The target is a hemerythrin-like domain-containing protein from Pontibacterium: MASLSDDSLTHYWQQVRDTFAEELYTHFLQEEEGFGAVLEGGLKQRFLSDHVQLRDLLQKTDRASILLFAECLKAHVRFEERELFGWLEQHHSRLLAEAFISHS

The starting design is a 68-residue minibinder: QRRRRRRYKRWLLFFAQQMLKSGGGNAEETIKRAIKLVKAIFGLISLVDPDDDAEEEAAEIEAALLQQ

Here is the predicted structure of the unmutated complex.
């Protein structure tokens, strides 16, 4: 926390954006295409609103927005790990299994 | 109470696997890029949660990806 100056944080953020912004946008779109049709209610709303918020923050470069992106990203990953994937495993296990097939 | 220490692993592996499916190139280059992405994401998480055990998970994910 105290180890990063404003200049160091901004430089780090620029490198993250230059290197991986396209991958992040693509990842969110692929999740929406893969899971969006089966999600309903509050689970779907949280899933989509997190993606909207993260895409919006990714375009910003001020310290507060960078730190908020990191906080929102952490919360979103935990939401997907703990709530989304669990729900999909219980209700749409084939869809989830197909998304994780890596060696075929 | 003990929390699961693998709080990010499934999500990051899913992300890396999507890169492999949609990457139109050399699988080894895509794996190296996925490792860099995993490290960048854990770097971001460390900005707001420096006491998280994310480095242990990042090392586990890196090892798994290199064995692809």
């Amino acid at each position: 926390m105290a180890s990063l100056s404003d200049d160091s944080l901004t430089h780090y953020w620029q490198q993250v954006r230059d290197t991986f912004a396209e991958e992040l946008y693509t990842h969110f779109l692929q999740e929406e295409e893969g899971f969006g049709a089966v999600l309903e209610g509050g689970l779907k709303q949280r899933f989509l609103s997190d993606h909207v918020q993260l895409r919006d923050l990714l375009q910003k470069t001020d310290r507060a927005s960078i730190l908020l992106f990191a906080e929102c990203l952490k919360a979103h990953v935990r939401f997907e790990e703990r709530e989304l994937f669990g729900w999909l495993e219980q209700h749409h296990s084939r869809l989830l299994a197909e998304a994780f097939i890596s060696h075929s | 109470q003990r929390r699961r220490r693998r709080r990010y692993k499934r999500w990051l592996l899913f992300f890396a696997q999507q890169m492999l499916k949609s990457g139109g190139g050399n699988a080894e280059e895509t794996i190296k890029r996925a490792i860099k992405l995993v490290k960048a994401i854990f770097g971001l998480i460390s900005l707001v949660d420096p006491d998280d055990d994310a480095e242990e998970e990042a090392a586990e994910i890196e090892a798994a990806l290199l064995q692809q």

The site is mostly helical. The binder's first helix lies against target H27, E81, F85 and F100, its second runs past target Y12, F20, A70 and K74, and its arginine-rich opening loop sits near target R78. All structures and outcomes here are computed, with effects judged by comparing modelled interfaces rather than by measurement. Mutations are always in the binder, and each candidate is built from the best design so far.

## Candidate 1

Q: Does R10->Y loosen the binder's hold?

A: Yes, the predicted hold is reduced. In the first helix, R10 touches target E81 and F85, makes a backbone hydrogen bond to E81 and forms a salt bridge with E89. Tyrosine rests on F85 and F100 but loses both glutamates, suggesting that aromatic packing cannot replace those polar contacts.

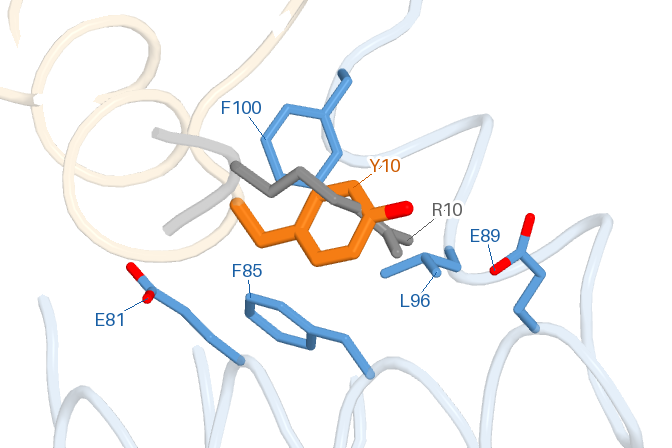
R10->Y near target E81, F85, E89 and F100, with the old side chain gray, the new one orange and target residues blue. Only one of the repeated predictions is pictured each time, with dashes for its possible hydrogen bonds; the text counts only contacts that most of the models share.

## Candidate 2

Q: How does V48->P compare with the best design so far?

A: It is predicted to underperform. Either residue meets target A70 and E71 from the second helix, but binder D49 stops packing against target K74. Proline lacks a backbone NH and may distort the helix end.

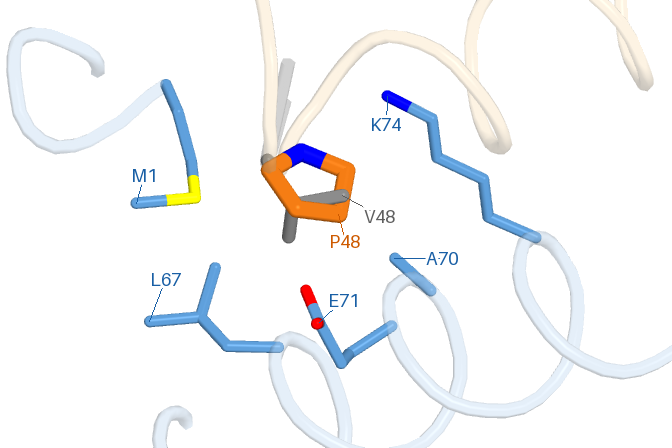
V48->P beside target A70, E71 and K74.

## Candidate 3

Q: Is the R3->E version a better binder?

A: No, it is modelled as a poorer one. Neither residue touches the target consistently from this loop position, so direct contacts offer no explanation. Nearby, binder Y8 moves from target V77 toward E89, L96 and F100, and binder R10 loses target E81, hinting at an indirect effect.

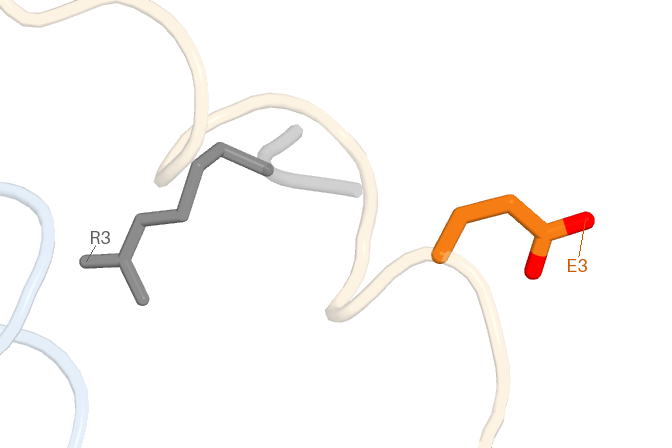
R3->E, with the old binder overlaid on the new pose and no target residue close enough to draw.

## Candidate 4

Q: Is the pair R7->Y and D49->S deleterious to binding?

A: No, it is predicted to be neutral. Both sit in loops. Tyrosine replaces a like-charge encounter with target R78 by packing against it, while serine trades a salt bridge with target K74 for a hydrogen bond. A gain and a loss may cancel, or neither may matter much.

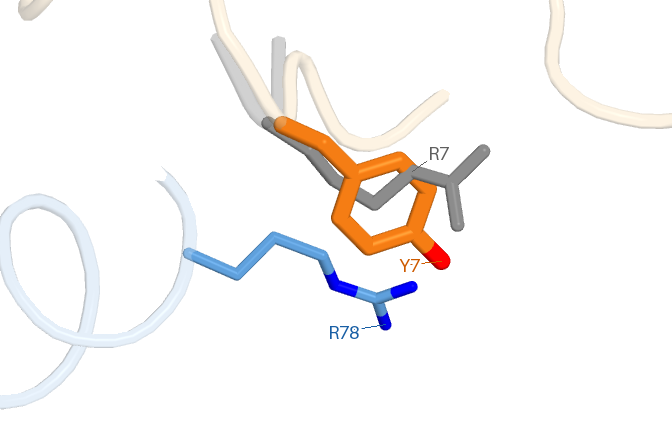
R7->Y beside target R78.

## Candidate 5

Q: Does S22->Q tend to improve or spoil binding?

A: It seems to do neither in the prediction. Both serine and glutamine only graze target Q30 from the first helix.

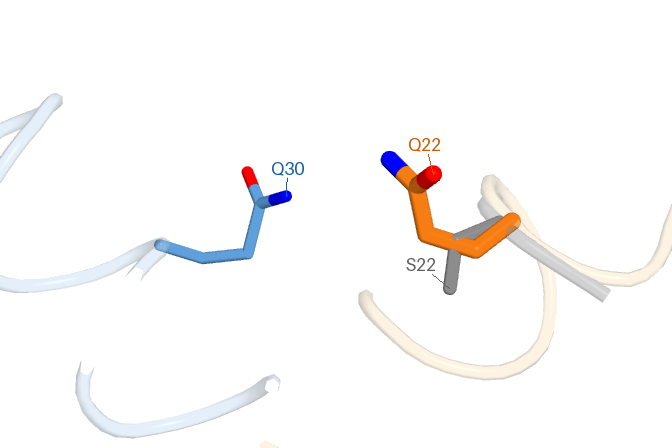
S22->Q near target Q30.

## Candidate 6

Q: Would I regret ordering R3->K with L44->F?

A: Probably, as predicted binding gets worse. Loop position 3 still has no lasting contact. In the second helix, phenylalanine keeps target Y12 and W13 and exchanges F69 for V16, I66 and A70. Backbone hydrogen bonds from binder positions 40 and 44 to target Y12 disappear, as does binder R33's bond to target T19. The ring may displace the helix, though neither mutation is tested alone.

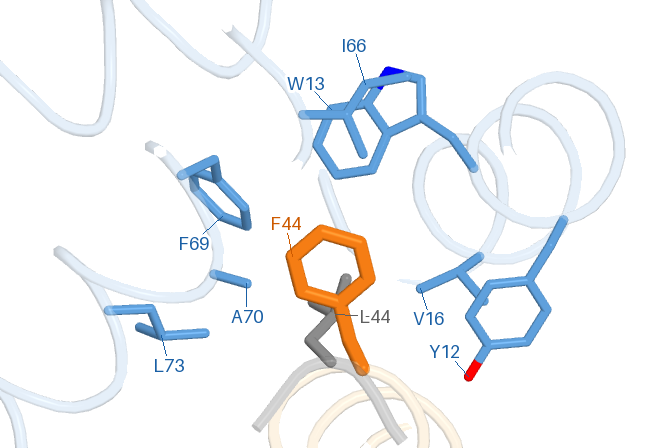
L44->F among target Y12, W13, V16, I66, F69 and A70.

## Candidate 7

Q: Does R10->E weaken the hold on the target?

A: Yes, the modelled hold is weaker. Arginine's contacts with target E81, F85 and E89 vanish, leaving a negative charge close to E81. As with tyrosine, losing the glutamate contacts is a likely cause, here compounded by repulsion.

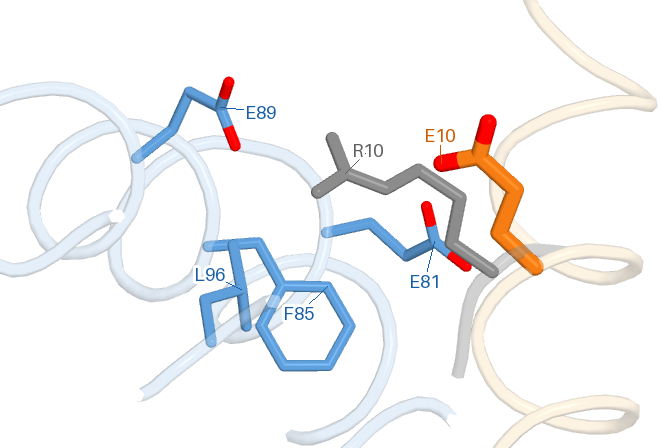
R10->E near target E81, F85 and E89.

## Candidate 8

Q: How does V48->H measure up against the best design so far?

A: It is expected to fall short. Histidine touches target A70 and E71 just as valine does, so the local contacts leave this unexplained. Together with the proline result, it suggests that a compact, branched hydrophobic side chain suits this spot.

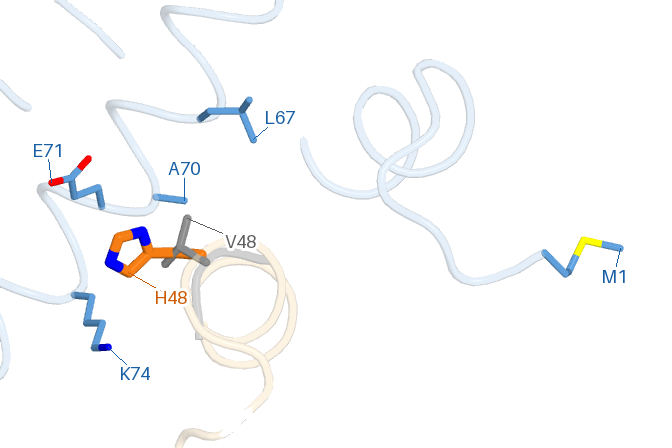
V48->H beside target A70 and E71.

## Candidate 9

Q: Does K36->R make a better binder?

A: No, the two are predicted to be on par. Both long, positive side chains lie against target F20 from the second helix.

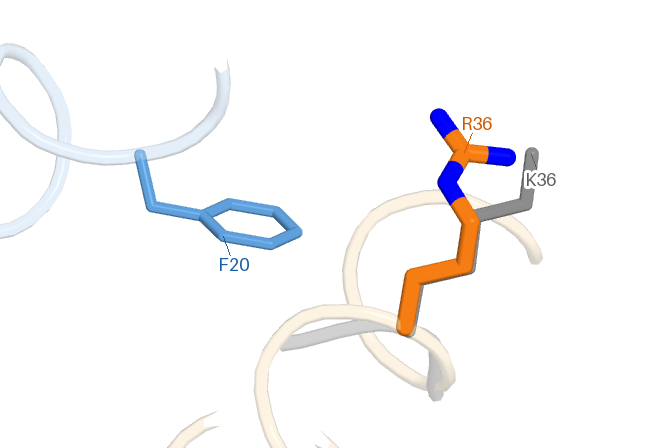
K36->R beside target F20.

## Candidate 10

Q: Is R6->G harmful to binding?

A: No, its computed effect is neutral. This loop arginine has no regular partner, and glycine only brushes target E81, so little appears to be at stake.

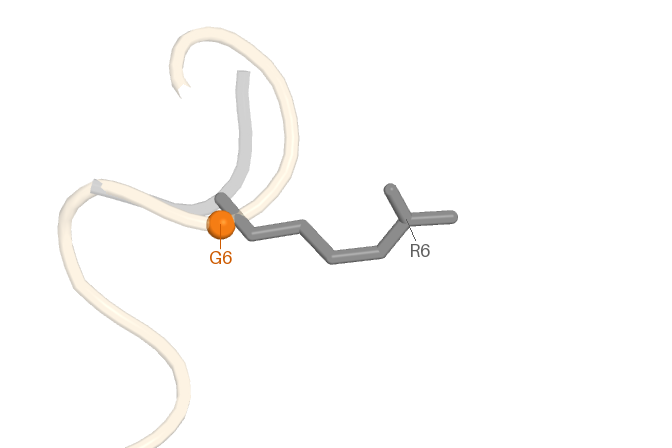
R6->G, with no target residue near enough to draw.

## Candidate 11

Q: Does K21->R help or hinder binding?

A: It is predicted to help. In the first helix, lysine hardly reaches target A99, whereas arginine hydrogen-bonds to that residue's backbone and rests against H103. Its longer reach and additional donors plausibly outweigh the loss of binder R33's hydrogen bond to target T19. This becomes the best design so far, and R21 carries forward.

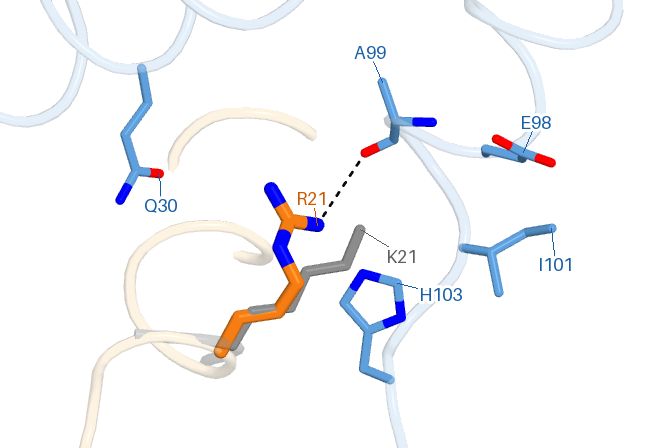
K21->R near target A99, I101 and H103.

## Candidate 12

Q: Would I regret combining R6->H and R10->Q?

A: Probably, since modelled binding declines. Loop position 6 stays out of steady contact. Glutamine keeps the backbone hydrogen bond to target E81 and the packing on F85 and F100, but no longer packs against E81. This fits the earlier losses at position 10, although histidine's share cannot be separated.

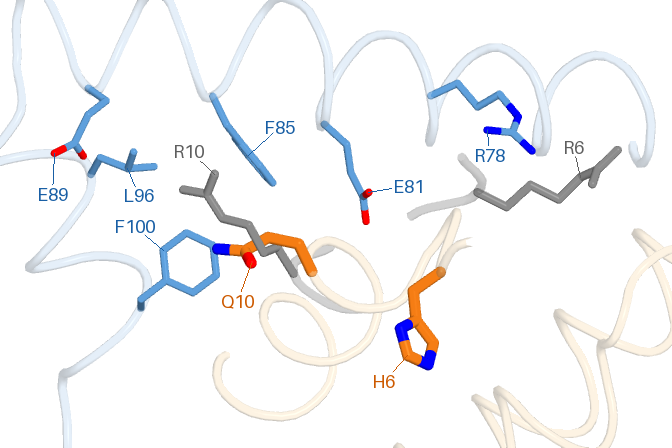
R6->H and R10->Q, with target R78, E81, F85 and F100.

## Candidate 13

Q: Does Y8->R reduce the binder's grip?

A: Yes, the predicted grip is reduced. The loop tyrosine lies against target V77 and R78. Arginine keeps V77 and adds a backbone hydrogen bond to E81, but loses R78. A neutral ring probably suits this positively charged neighborhood better.

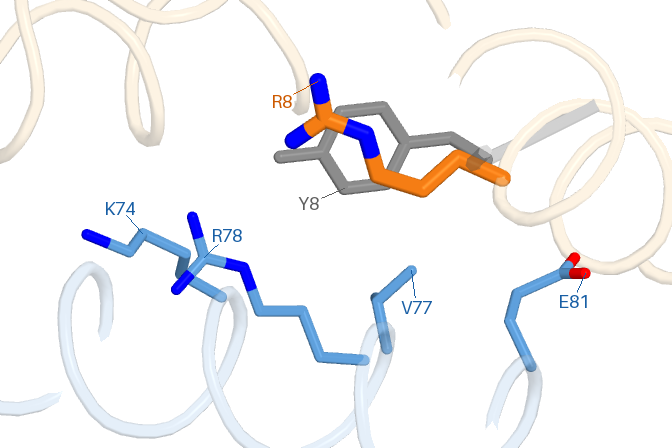
Y8->R among target K74, V77, R78 and E81.

## Candidate 14

Q: How does R33->N fare against the best design so far?

A: It is computed to do worse. Arginine reaches from the second helix to form a salt bridge with target E23. The shorter, neutral asparagine finds no stable partner, which likely explains the decline.

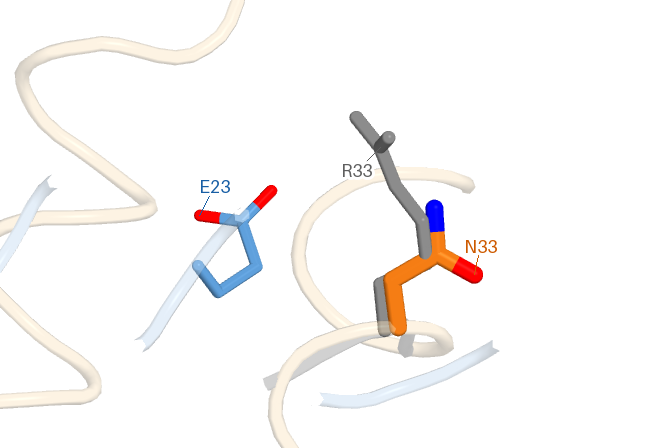
R33->N near target E23.

## Candidate 15

Q: Is the version with R21->F and L47->Q a better binder?

A: No, it is predicted to be poorer. Phenylalanine touches target S102, giving up H103 and the hydrogen bond to A99. In the second helix, glutamine keeps target L9 but loses L67, and the binder's backbone bonds to target Y12 also go. Either the missing donor or the added polarity among leucines could be responsible.

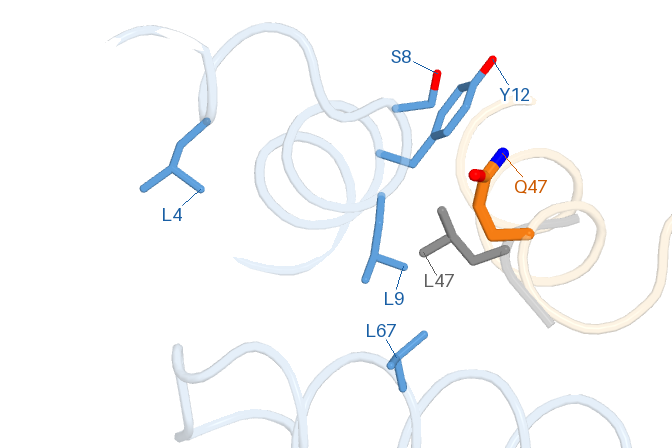
L47->Q among target L4, L9, Y12 and L67.

## Candidate 16

Q: Is F14->L together with I45->F deleterious?

A: No, the pair is predicted to be advantageous. In the first helix, leucine retains target H27, F35, A99 and F100 while swapping E31 for F85. In the second, isoleucine touches only target K74, but phenylalanine also covers L73 and V77. Better hydrophobic packing is a reasonable inference, though neither mutation can take the credit alone. Both carry forward in the new best design so far.

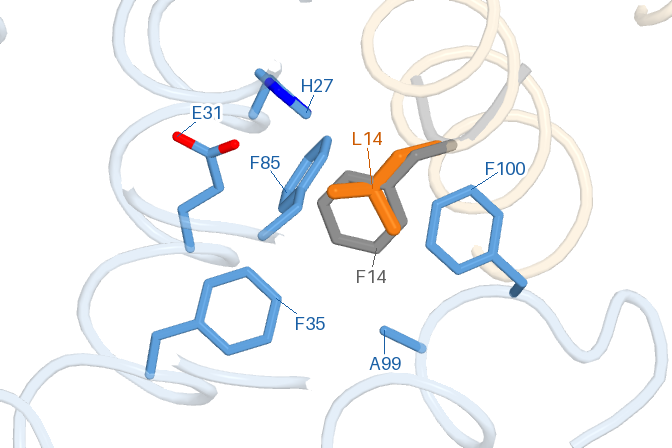
F14->L among target H27, E31, F35, F85, A99 and F100.

## Candidate 17

Q: Is W11->P likely to improve or spoil binding?

A: It is predicted to improve it. Tryptophan touches target H27, L73, V77, E80 and F85, with hydrogen bonds to E80 and E81. Proline loses those bonds, H27 and L73, yet packs against V77, E80, E81 and F85. Binder R6 gains target E81, and binder L12 gains target V77. The contacts alone do not settle why this helps. Proline often suits a helix's first turn, and its small ring may let the binder sit closer. The mutation is kept.

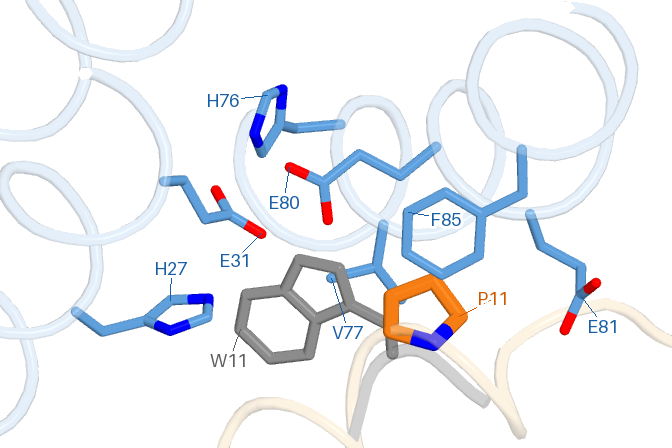
W11->P among target H27, V77, E80, E81 and F85.

## What this target wants

The best design overall combines W11->P, F14->L, K21->R and I45->F. It is predicted to bind far better than the start, with a confidently modelled interface.

Its sequence is: QRRRRRRYKRPLLLFAQQMLRSGGGNAEETIKRAIKLVKAIFGLFSLVDPDDDAEEEAAEIEAALLQQ

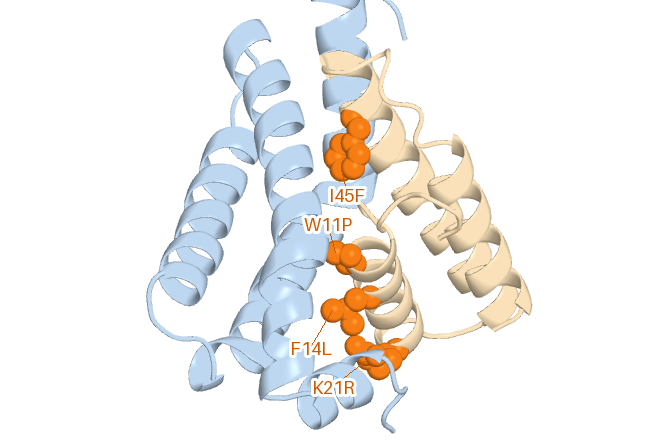
The final complex, with the target pale blue, the binder pale orange and side chains that differ from the start as orange spheres.

The predictions favor a hydrophobic core. On the binder's first helix, P11 fits against target V77 and F85, L14 meets target F35 and F100, and the untested F15 lies on target L24 and H27. On the second, L44 meets target Y12 and W13, F45 covers target L73 and V77, L47 touches the target's N-terminal residues, and V48 sits on target A70. L14 and F45 are supported only as a pair, and the replacements for L44 and L47 also came with a second mutation.

Around that core, the predictions favor arginine at binder position 10 for target E81 and E89, at 21 for the target backbone around A99, and at 33 for target E23, along with tyrosine at 8. Binder positions 6, 22 and 36 tolerate the single mutations tried.

They disfavor replacing those arginines, putting a negative charge at binder position 3 or 10, arginine at 8, and proline or histidine at 48.